A nanobody against a DinB-like domain-containing protein

A helical surface that mixes charged, polar and hydrophobic side chains is a demanding partner: a binder must cover its greasy patches while compensating any polar group it takes away from water. Here the surface belongs to a DinB-like domain-containing protein, possibly one domain of it, and the binder is a nanobody.

Target: MAATDELATLFLEFSRKKLLNQYWPRLRECVAPLTPEQLWWRPNPASNSIGNLLLHLNGNVRQWLVASFNKDEDKRDRPAEFAAKEGAIAAELLAKLSATLDAAAAVLDRLTVAELLAPYEIQGYHVRGLDAVYQVVEHFGLHYGQIAYITKSLTGRDLGFHKELNKSGRAH

Starting nanobody: EVQLQASGGGLVQAGGSLRLSCAASRSISLFISMGWYRQAPGKQRELVASIRDFEPPKYPDSVKGRFAISRDNAENTVYLQMNSLKPEDTAVYYCNTRYTTTTEFWGQGTQVTVSS

Backbone model:
């Protein structure tokens, strides 16, 4: 009883910290300086842009965490997240995701052991509340890693990389 | 909603040390970040230290190596240890917290005066 409550508290606190204290600030740092071209760039037709991944993260967090535990209507349009090709700038996508993360934090701050153990139907899956929280944190980290990788690839090329290499690389 | 109370300022000789405290009315373990800012007369408020989970503390070059931010979750308090103080460190020091992605709170300032 007391151990179960303590474990749930620690799980919820750490989940919140991963999303808001670790992944969000790092993701924002990656994305905030991107031009619209960089934001919607795809390495090939089979790959997603950073813009797609931001919309996808927003949809996942809202569906699996915010809507499910608030018992709100699920209006997610997942195919539209990956079909998007333009229209938004980095600041707009970041503002949307920021609002979703604040809503998610409000849920995580109030979730109970009973809700973590309870069954939910989300995106056609039958899961426990605990599974839904874990999935959101894991999924966010996975796509943050993809965004960070793409951003470093793009930013390294665009920040005068040739100047630095010409000075030090040619001297060797 | 979150109240922050900064204290520990005062008058100190150049080369001396001070420790500032910022007590929070809520648990600090959930805050996204906590920081110290300072504002000298006629100047813009500037960050002097910040702390968040999963990262080392951050400092501007003007105070790096001299100032250290720390926190005590049990006391709900954030500290700023200021060593090797210089007259140019004279300012009102404010603590700040970011509770959500959009919500932040500021404490009342504490005066630090460093005489030559």
């Amino acid at each position: 009883m007391a151990a179960t409550d303590e474990l749930a508290t620690l799980f919820l606190e750490f989940s919140r910290k991963k999303l808001l204290n670790q992944y969000w600030p790092r993701l924002r740092e990656c994305v905030a300086p991107l031009t619209p071209e960089q934001l919607w760039w795809r390495p090939n037709p089979a790959s997603n842009s950073i813009g797609n991944l931001l919309l996808h993260l927003n949809g996942n967090v809202r569906q699996w965490l915010v809507a499910s535990f608030n018992k709100d209507e699920d209006k997610r349009d997942r195919p539209a997240e990956f079909a998007a090709k333009e229209g938004a700038i980095a600041a707009e996508l970041l503002a949307k995701l920021s609002a979703t993360l604040d809503a998610a934090a409000a849920v995580l701050d109030r979730l109970t052991v009973a809700e973590l153990l309870a069954p939910y139907e989300i995106q056609g899956y039958h899961v426990r509340g605990l599974d839904a929280v874990y999935q959101v944190v894991e999924h966010f980290g996975l796509h943050y890693g993809q965004i960070a990788y793409i951003t470093k690839s793009l930013t390294g090329r665009d920040l005068g990389f040739h100047k630095e290499l010409n000075k030090s690389g040619r001297a060797h | 909603e979150v109240q922050l109370q900064a204290s520990g300022g005062g008058l100190v000789q150049a080369g001396g040390s001070l420790r500032l405290s910022c007590a929070a009315s809520r648990s600090i373990s959930l805050f996204i970040s906590m920081g110290w800012y300072r504002q000298a007369p006629g100047k813009q408020r500037e960050l002097v230290a910040s702390i968040r989970d999963f990262e080392p503390p951050k400092y501007p070059d003007s105070v790096k190596g001299r100032f250290a931010i720390s926190r005590d979750n049990a006391e709900n308090t954030v500290y700023l240890q200021m060593n090797s103080l210089k007259p140019e460190d004279t300012a009102v020091y404010y603590c700040n917290t970011r509770y959500t992605t959009t919500t932040e709170f500021w404490g009342q300032g504490t005066q630090v005066t460093v005489s030559s």

Numbering runs sequentially along each chain, without an antibody scheme. Every structure and verdict here comes from prediction, not from measured binding. Each step alters the current lead, initially the starting nanobody, and is compared with it.

Step 1 makes S29P/L30I/D53N/F54S. In CDR1, the backbones of S29 and L30 hydrogen-bond to target K17 and R16, and L30 touches target E13. In CDR2, D53 salt-bridges target K17 and bonds to N21, while F54 lies against target F14, K17, N21 and Q22, its backbone bonding to R26. The variant underperforms in silico, with no reliable placement. Losing a charge pair and a broad ring together may be responsible.

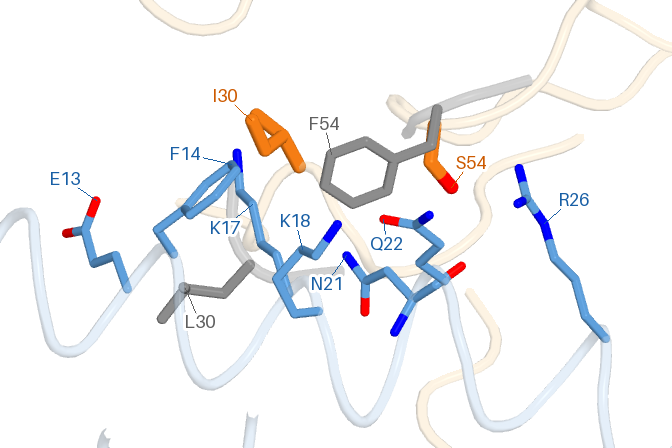
F54S and L30I, overlaid on the lead's pose near target E13, F14, K17 and N21, with old side chains gray, new ones orange and target residues blue. The close-ups each come from a single predicted structure, whose polar contacts are dashed; the discussion ignores those that don't recur across predictions.

Step 2 tries F54Y/Y99V, adding a hydroxyl to the ring beside target F14 and shrinking a CDR3 residue that only grazes target R16 and D109. It ranks worse. The binding mode is uncertain, and neither change can be singled out.

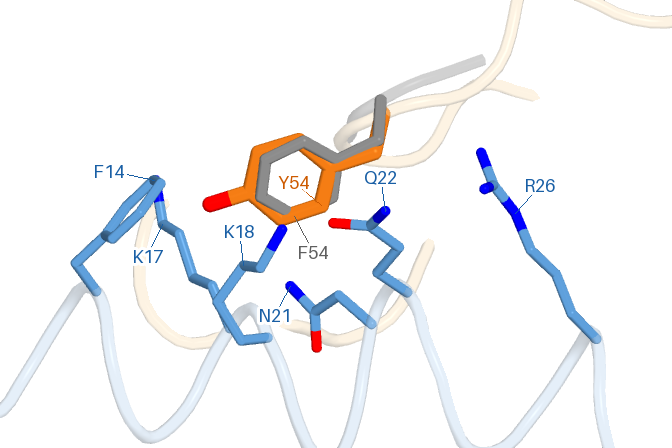
F54Y, overlaid on the lead's pose near target F14, K17, N21 and Q22.

Step 3 is L30I/F54M/T101M/T102Q. Besides the residues by target E13 and F14, it replaces two CDR3 threonines: T101 rests on target W24 and hydrogen-bonds to target S98 and D102, and T102 also bonds to that aspartate. The prediction puts it behind, without a dependable pose. Longer side chains may fit poorly where CDR3 meets the helix.

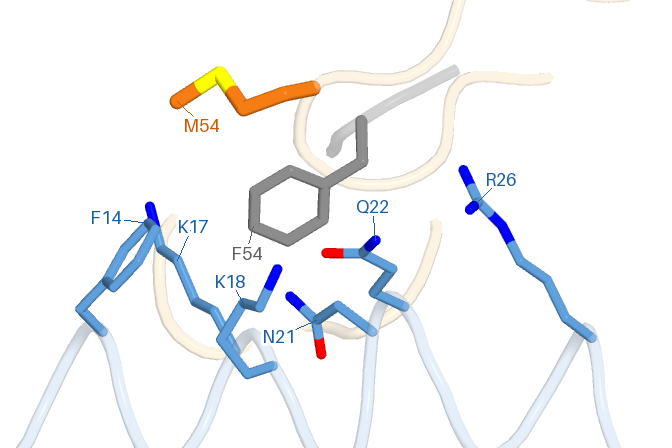
F54M, overlaid on the lead's pose near target F14, K17, N21 and Q22.

Step 4 introduces F31T/D53L. Both positions hydrogen-bond to target N21, F31 through its backbone, and D53 pairs with target K17. The combination is predicted to be damaging, and no clear complex emerges. Leucine cannot pair with lysine, a plausible cost.

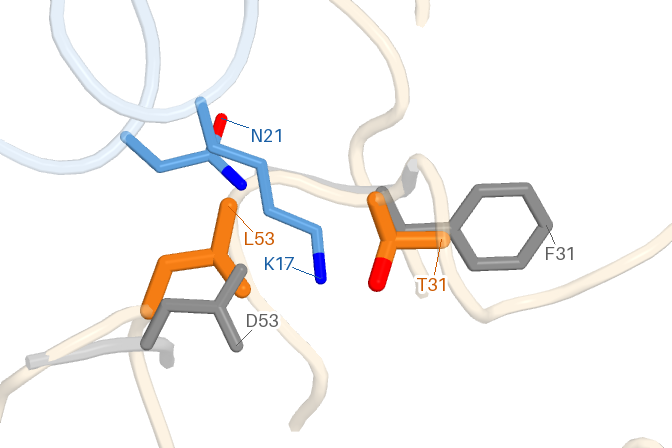
D53L and F31T, overlaid on the lead's pose beside target K17 and N21.

Step 5 combines F31H/R52P/F54N/Y99F. F31 bonds to target N21 and F54 covers the patch by target F14, while R52 brushes target N21 and P25, and Y99 skirts target R16 and D109. This variant ranks worse and cannot be placed with confidence. Proline might distort the start of CDR2, though the cause is unresolved.

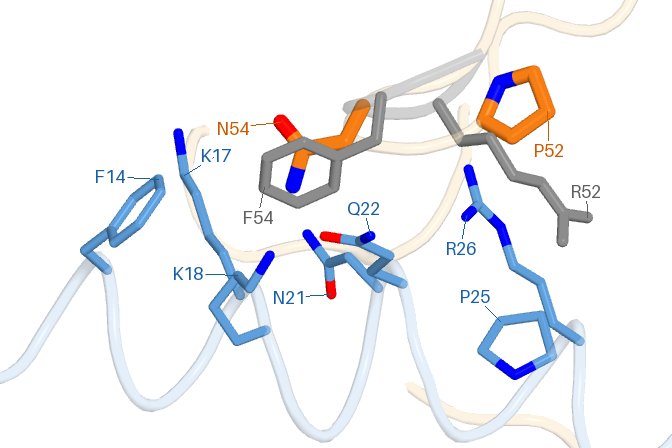
F54N and R52P, overlaid on the lead's pose near target F14, N21, P25 and R26.

Step 6 removes two arginines with R52S/R98E. R52 has only glancing contact with target N21 and P25, and R98 in CDR3 has no lasting partner. The variant outperforms in silico and becomes the current lead. Binder E98 forms a salt bridge with target R28, while S52 holds no contact. Binder L30 moves from target E13 onto R16 and K17, and T101 reaches target L20. The new charge pair is a likely contributor, although shedding positive charge near this basic stretch could help at either position.

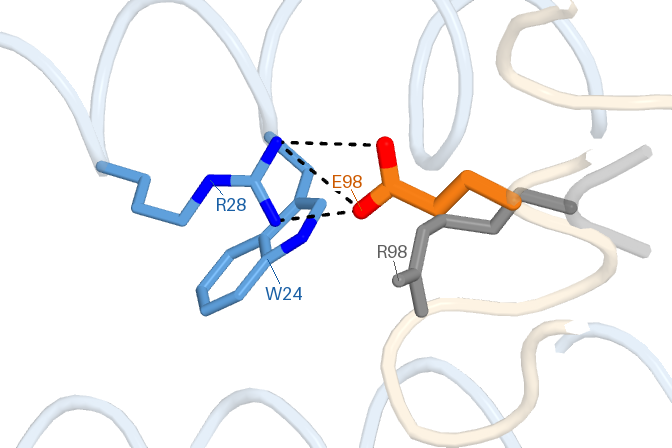
R98E beside target W24 and R28.

Step 7 makes the single change T101A. The threonine touches target L20, W24, S98 and D102, and hydrogen-bonds to the latter two. Alanine comes out ahead in the prediction and is carried forward. It keeps the packing on target W24 and S98 and the backbone bond to D102, and binder T102 now packs against that aspartate too, although L30 loses its bond to target R16. A smaller side chain may let the loop seat more comfortably, and the hydroxyl's bonds may not have repaid the cost of removing it from water.

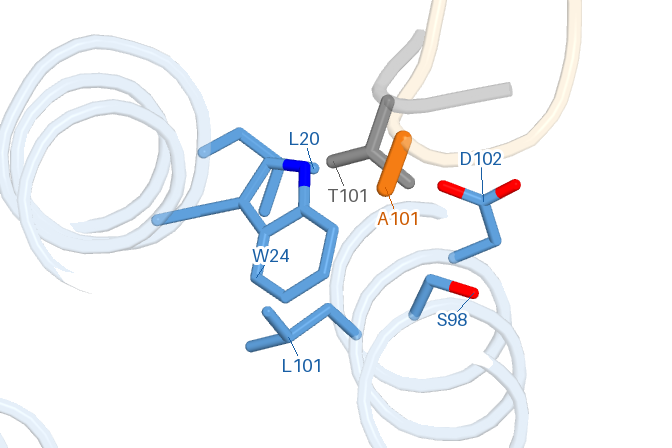
T101A among target L20, W24, S98, L101 and D102.

Step 8 tests F54I/T102P. F54 still spans target F14, K17, N21 and Q22, and T102 rests on target S98 and D102, bonding to the aspartate through both backbone and side chain. The pair ranks far worse, with no trustworthy pose. Proline has neither an amide hydrogen nor a hydroxyl to donate, which could undo the CDR3 attachment.

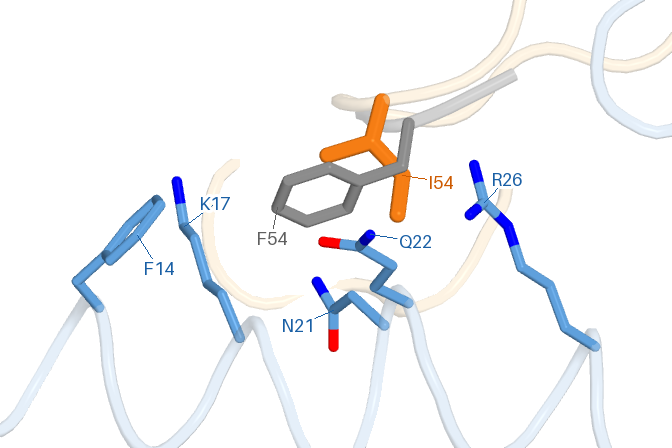
F54I, overlaid on the lead's pose near target F14, K17, N21 and Q22.

Step 9 makes L30K/Y99R/A101T/T103K. L30 lies on target R16 and K17 and A101 on target W24 and S98, while Y99 and T103 have no stable contacts. The result falls far behind in the prediction. Binder K30 gains a salt bridge with target D109 and T101 recovers its hydrogen bonds, but T100 loses its bond to target D102 and T102 loses its packing. R99 and K103 find no partners. Unpaired positive charge and the restored threonine are both suspects.

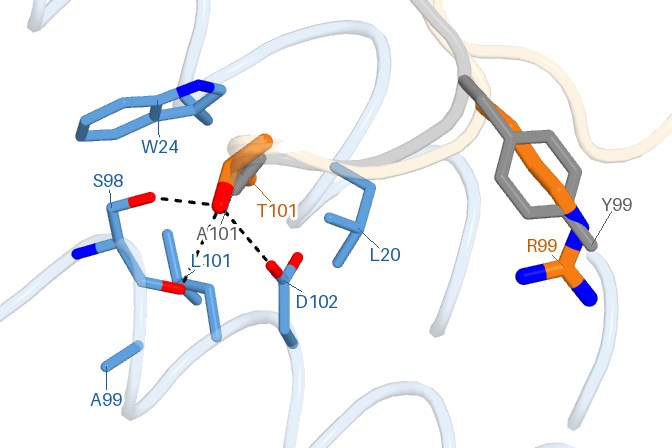
A101T and Y99R, with target L20, W24, S98 and D102.

Step 10 tries L30E/F31W/E55D/E98W. L30 packs against target R16 and K17, F31 bonds to target N21, and E55 and E98 pair with target R26 and R28 respectively. It underperforms by a wide margin in silico. D55 keeps its salt bridge, but W98 merely leans on target R28, E30 gives up the leucine's packing, and S29 releases target K17. Binder K58 meets target F161, while K64 approaches the like-charged target K163. Poorer charge matching probably contributes.

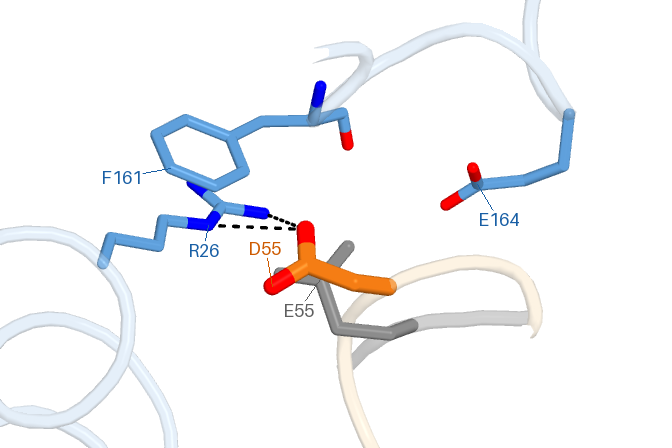
E55D with target R26, F161 and E164.

Step 11 applies F54Y alone, at the ring that covers target F14, K17, N21 and Q22. It is predicted to be severely damaging. Tyrosine keeps the contacts with K17, N21 and Q22 but loses target F14 and the backbone bond to R26, and binder I32 leaves target N21. The added hydroxyl apparently cannot be accommodated without drawing the residue away from F14.

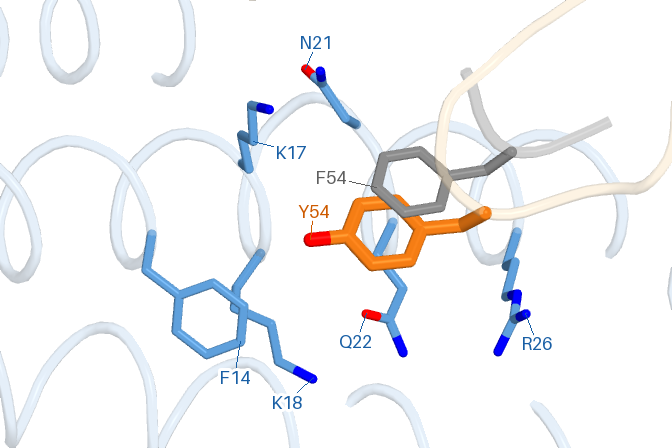
F54Y among target F14, K17, N21, Q22 and R26.

Step 12 pairs S29N/P56L. The backbone of S29 bonds to target K17, and P56 in CDR2 rests against target E164. The variant ranks much worse, and its position on the target is unresolved. Leucine may loosen a turn that proline holds, but the contacts offer no firm explanation.

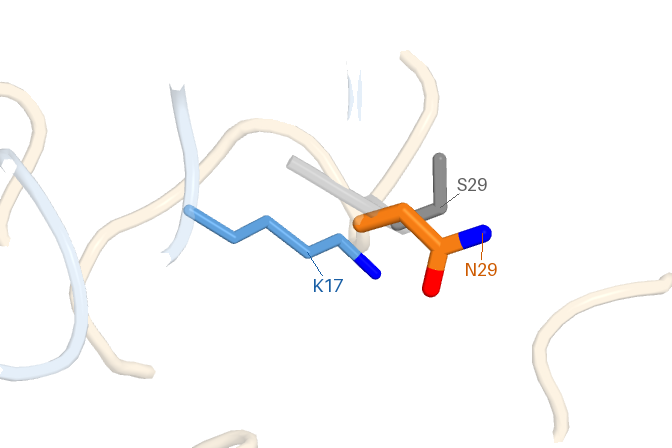
S29N, overlaid on the lead's pose beside target K17.

Step 13 is S29R/E98Q/A101T/T102S. S29 bonds to target K17, E98 pairs with target R28, and A101 and T102 sit against target W24, S98 and D102. It comes out behind in the prediction. R29 adds a salt bridge to target E13, and L30 regains its contact there and its bond to target R16. Neutral Q98, however, lets go of R28, and S102 keeps the hydrogen bonds without the packing. These losses, along with the return of T101, seem to outweigh the gains.

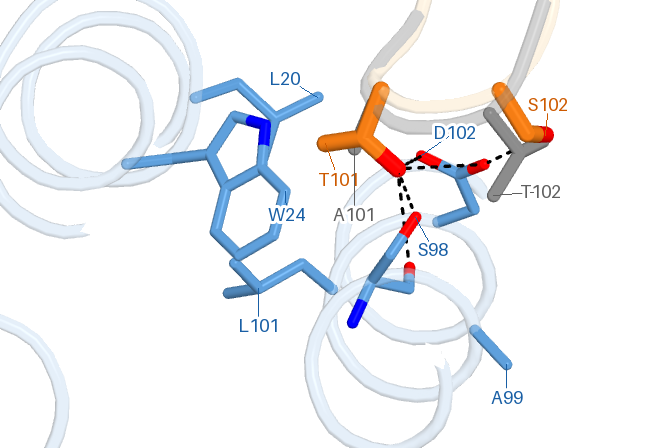
A101T and T102S near target W24, S98, A99 and D102.

Step 14 makes L30S/P56H/E98Y/T102H, replacing the residues that meet target R16 and K17, E164, R28, and S98 and D102, respectively. The set is predicted to be highly damaging and yields no convincing pose. It removes a salt bridge and puts rings in place of compact residues, so several causes are possible.

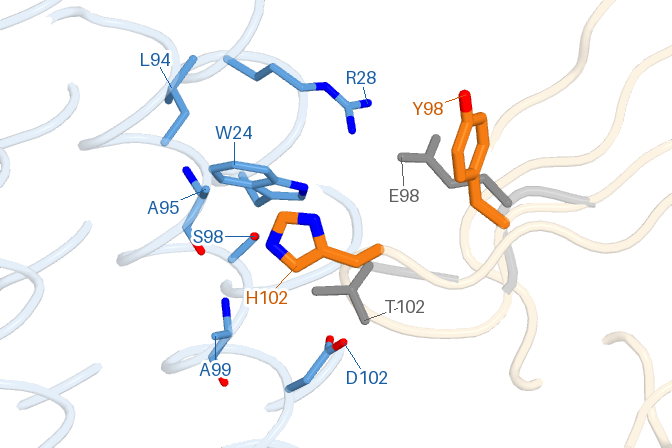
T102H and E98Y, overlaid on the lead's pose near target W24, R28, S98 and D102.

Step 15 tests I32V/F54L/E55R/T102S. I32 packs on target L20 and N21, F54 by target F14, and T102 on target S98 and D102, while E55 pairs with target R26. The variant ranks far worse, with no settled binding mode. Setting an arginine opposite R26 would turn attraction into repulsion, one likely problem.

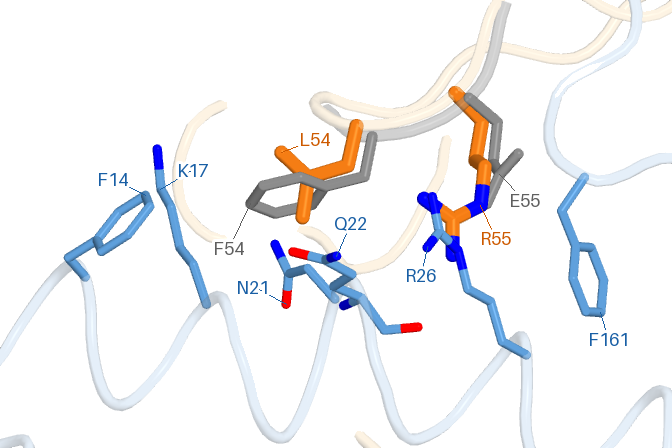
F54L and E55R, overlaid on the lead's pose near target F14, Q22 and R26.

Step 16 introduces L30K/F54P/P57D/T100S. L30 lies on target R16 and K17, F54 covers the patch by target F14, P57 has no regular partner, and T100 bonds to target D102. The combination is predicted to be advantageous and becomes the current lead. The pose shifts. K30 lies along target R16 and salt-bridges D109, P54 packs only on target F14, D57 just reaches target E164, and S100 preserves the bond to target D102. The backbone of binder D53 now bonds to target N21, and E55 engages target Q22. In exchange, S29 releases target K17, and F31 and I32 leave N21. Proline may shape CDR2 for this arrangement, making a broad ring unnecessary. No change earns the credit alone, and K30 made the same salt bridge in step 9.

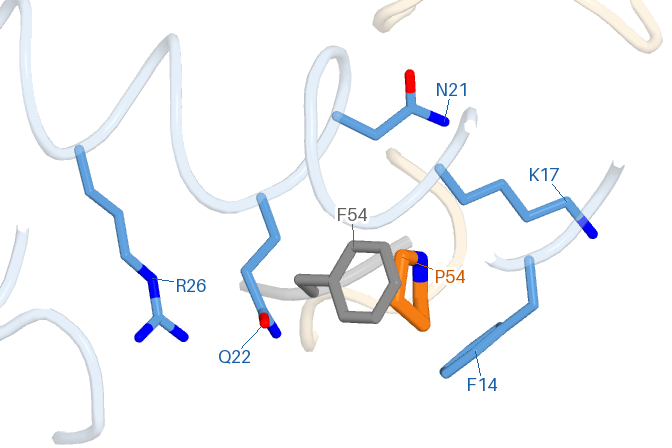
F54P with target F14, K17, N21, Q22 and R26.

Step 17 tries S29V/Y59L, at CDR1 and CDR2 positions that have no persistent target contact in this pose. The pair is predicted to be tolerated, ranking about level, and is not carried forward. Neither new residue engages the target, which probably explains the indifference.

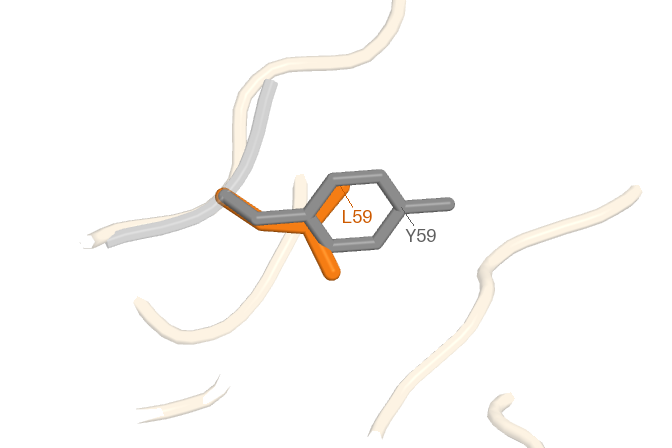
Y59L, with no target residue close enough to be drawn.

Step 18 makes K30R/I32P/S100N/T102I. K30 pairs with target D109, I32 covers target L20, and S100 and T102 both bond to target D102. The variant underperforms heavily in silico and has no credible pose. Isoleucine removes a hydroxyl that serves the aspartate, and proline may bend CDR1, but their effects cannot be separated.

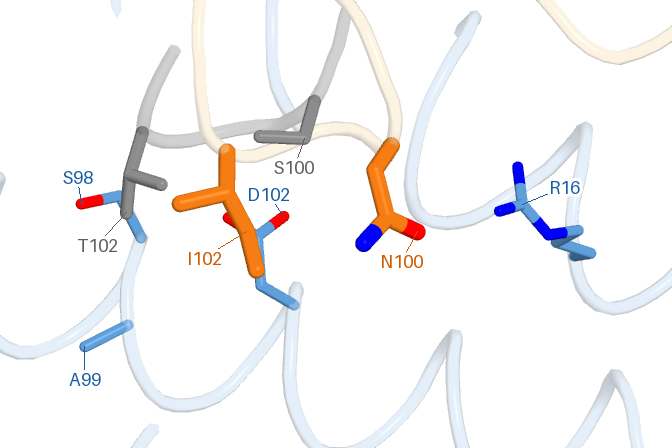
T102I and S100N, overlaid on the lead's pose near target R16, S98, A99 and D102.

The best design overall comes from step 16 and carries L30K/R52S/F54P/P57D/R98E/T100S/T101A. It ranks far better than the start, with moderate confidence in its predicted interface.

Final nanobody: EVQLQASGGGLVQAGGSLRLSCAASRSISKFISMGWYRQAPGKQRELVASISDPEPDKYPDSVKGRFAISRDNAENTVYLQMNSLKPEDTAVYYCNTEYSATTEFWGQGTQVTVSS

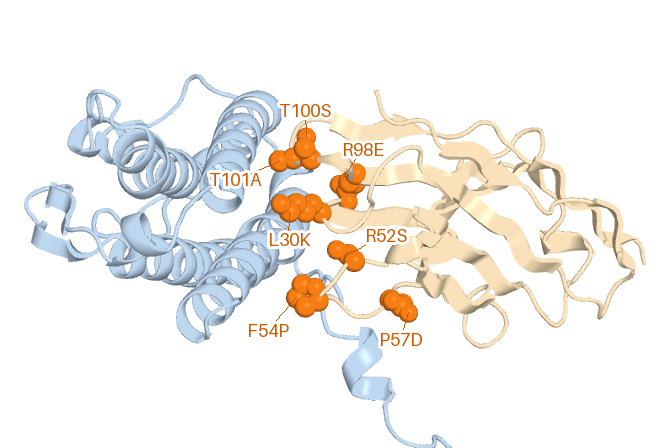
The whole final complex, with the target pale blue, the binder pale orange and side chains that differ from the start as orange spheres.

Against this target, the predictions favor well-placed complementary charges. Binder D53, E55 and E98 face target K17, R26 and R28, while binder K30 and framework K64 pair with target D109 and E164, although K64 also sits near target K167. In CDR3 they favor small residues: alanine at binder 101 against target W24 and S98, flanked by S100 and T102, whose hydroxyls suit target D102. Compact nonpolar residues complete the modelled interface, with binder I32 on target L20, P54 on F14 and P56 on E164.

The predictions argue against tyrosine at binder 54 and threonine at 101, each compared in isolation, though proline at 54 is supported only together with its companion changes. With less certainty, they discourage removing the acids at binder 53, 55 and 98, replacing T102, or adding unpaired positive charge to CDR3. An extra hydrogen bond or salt bridge does not by itself make a design rank better here.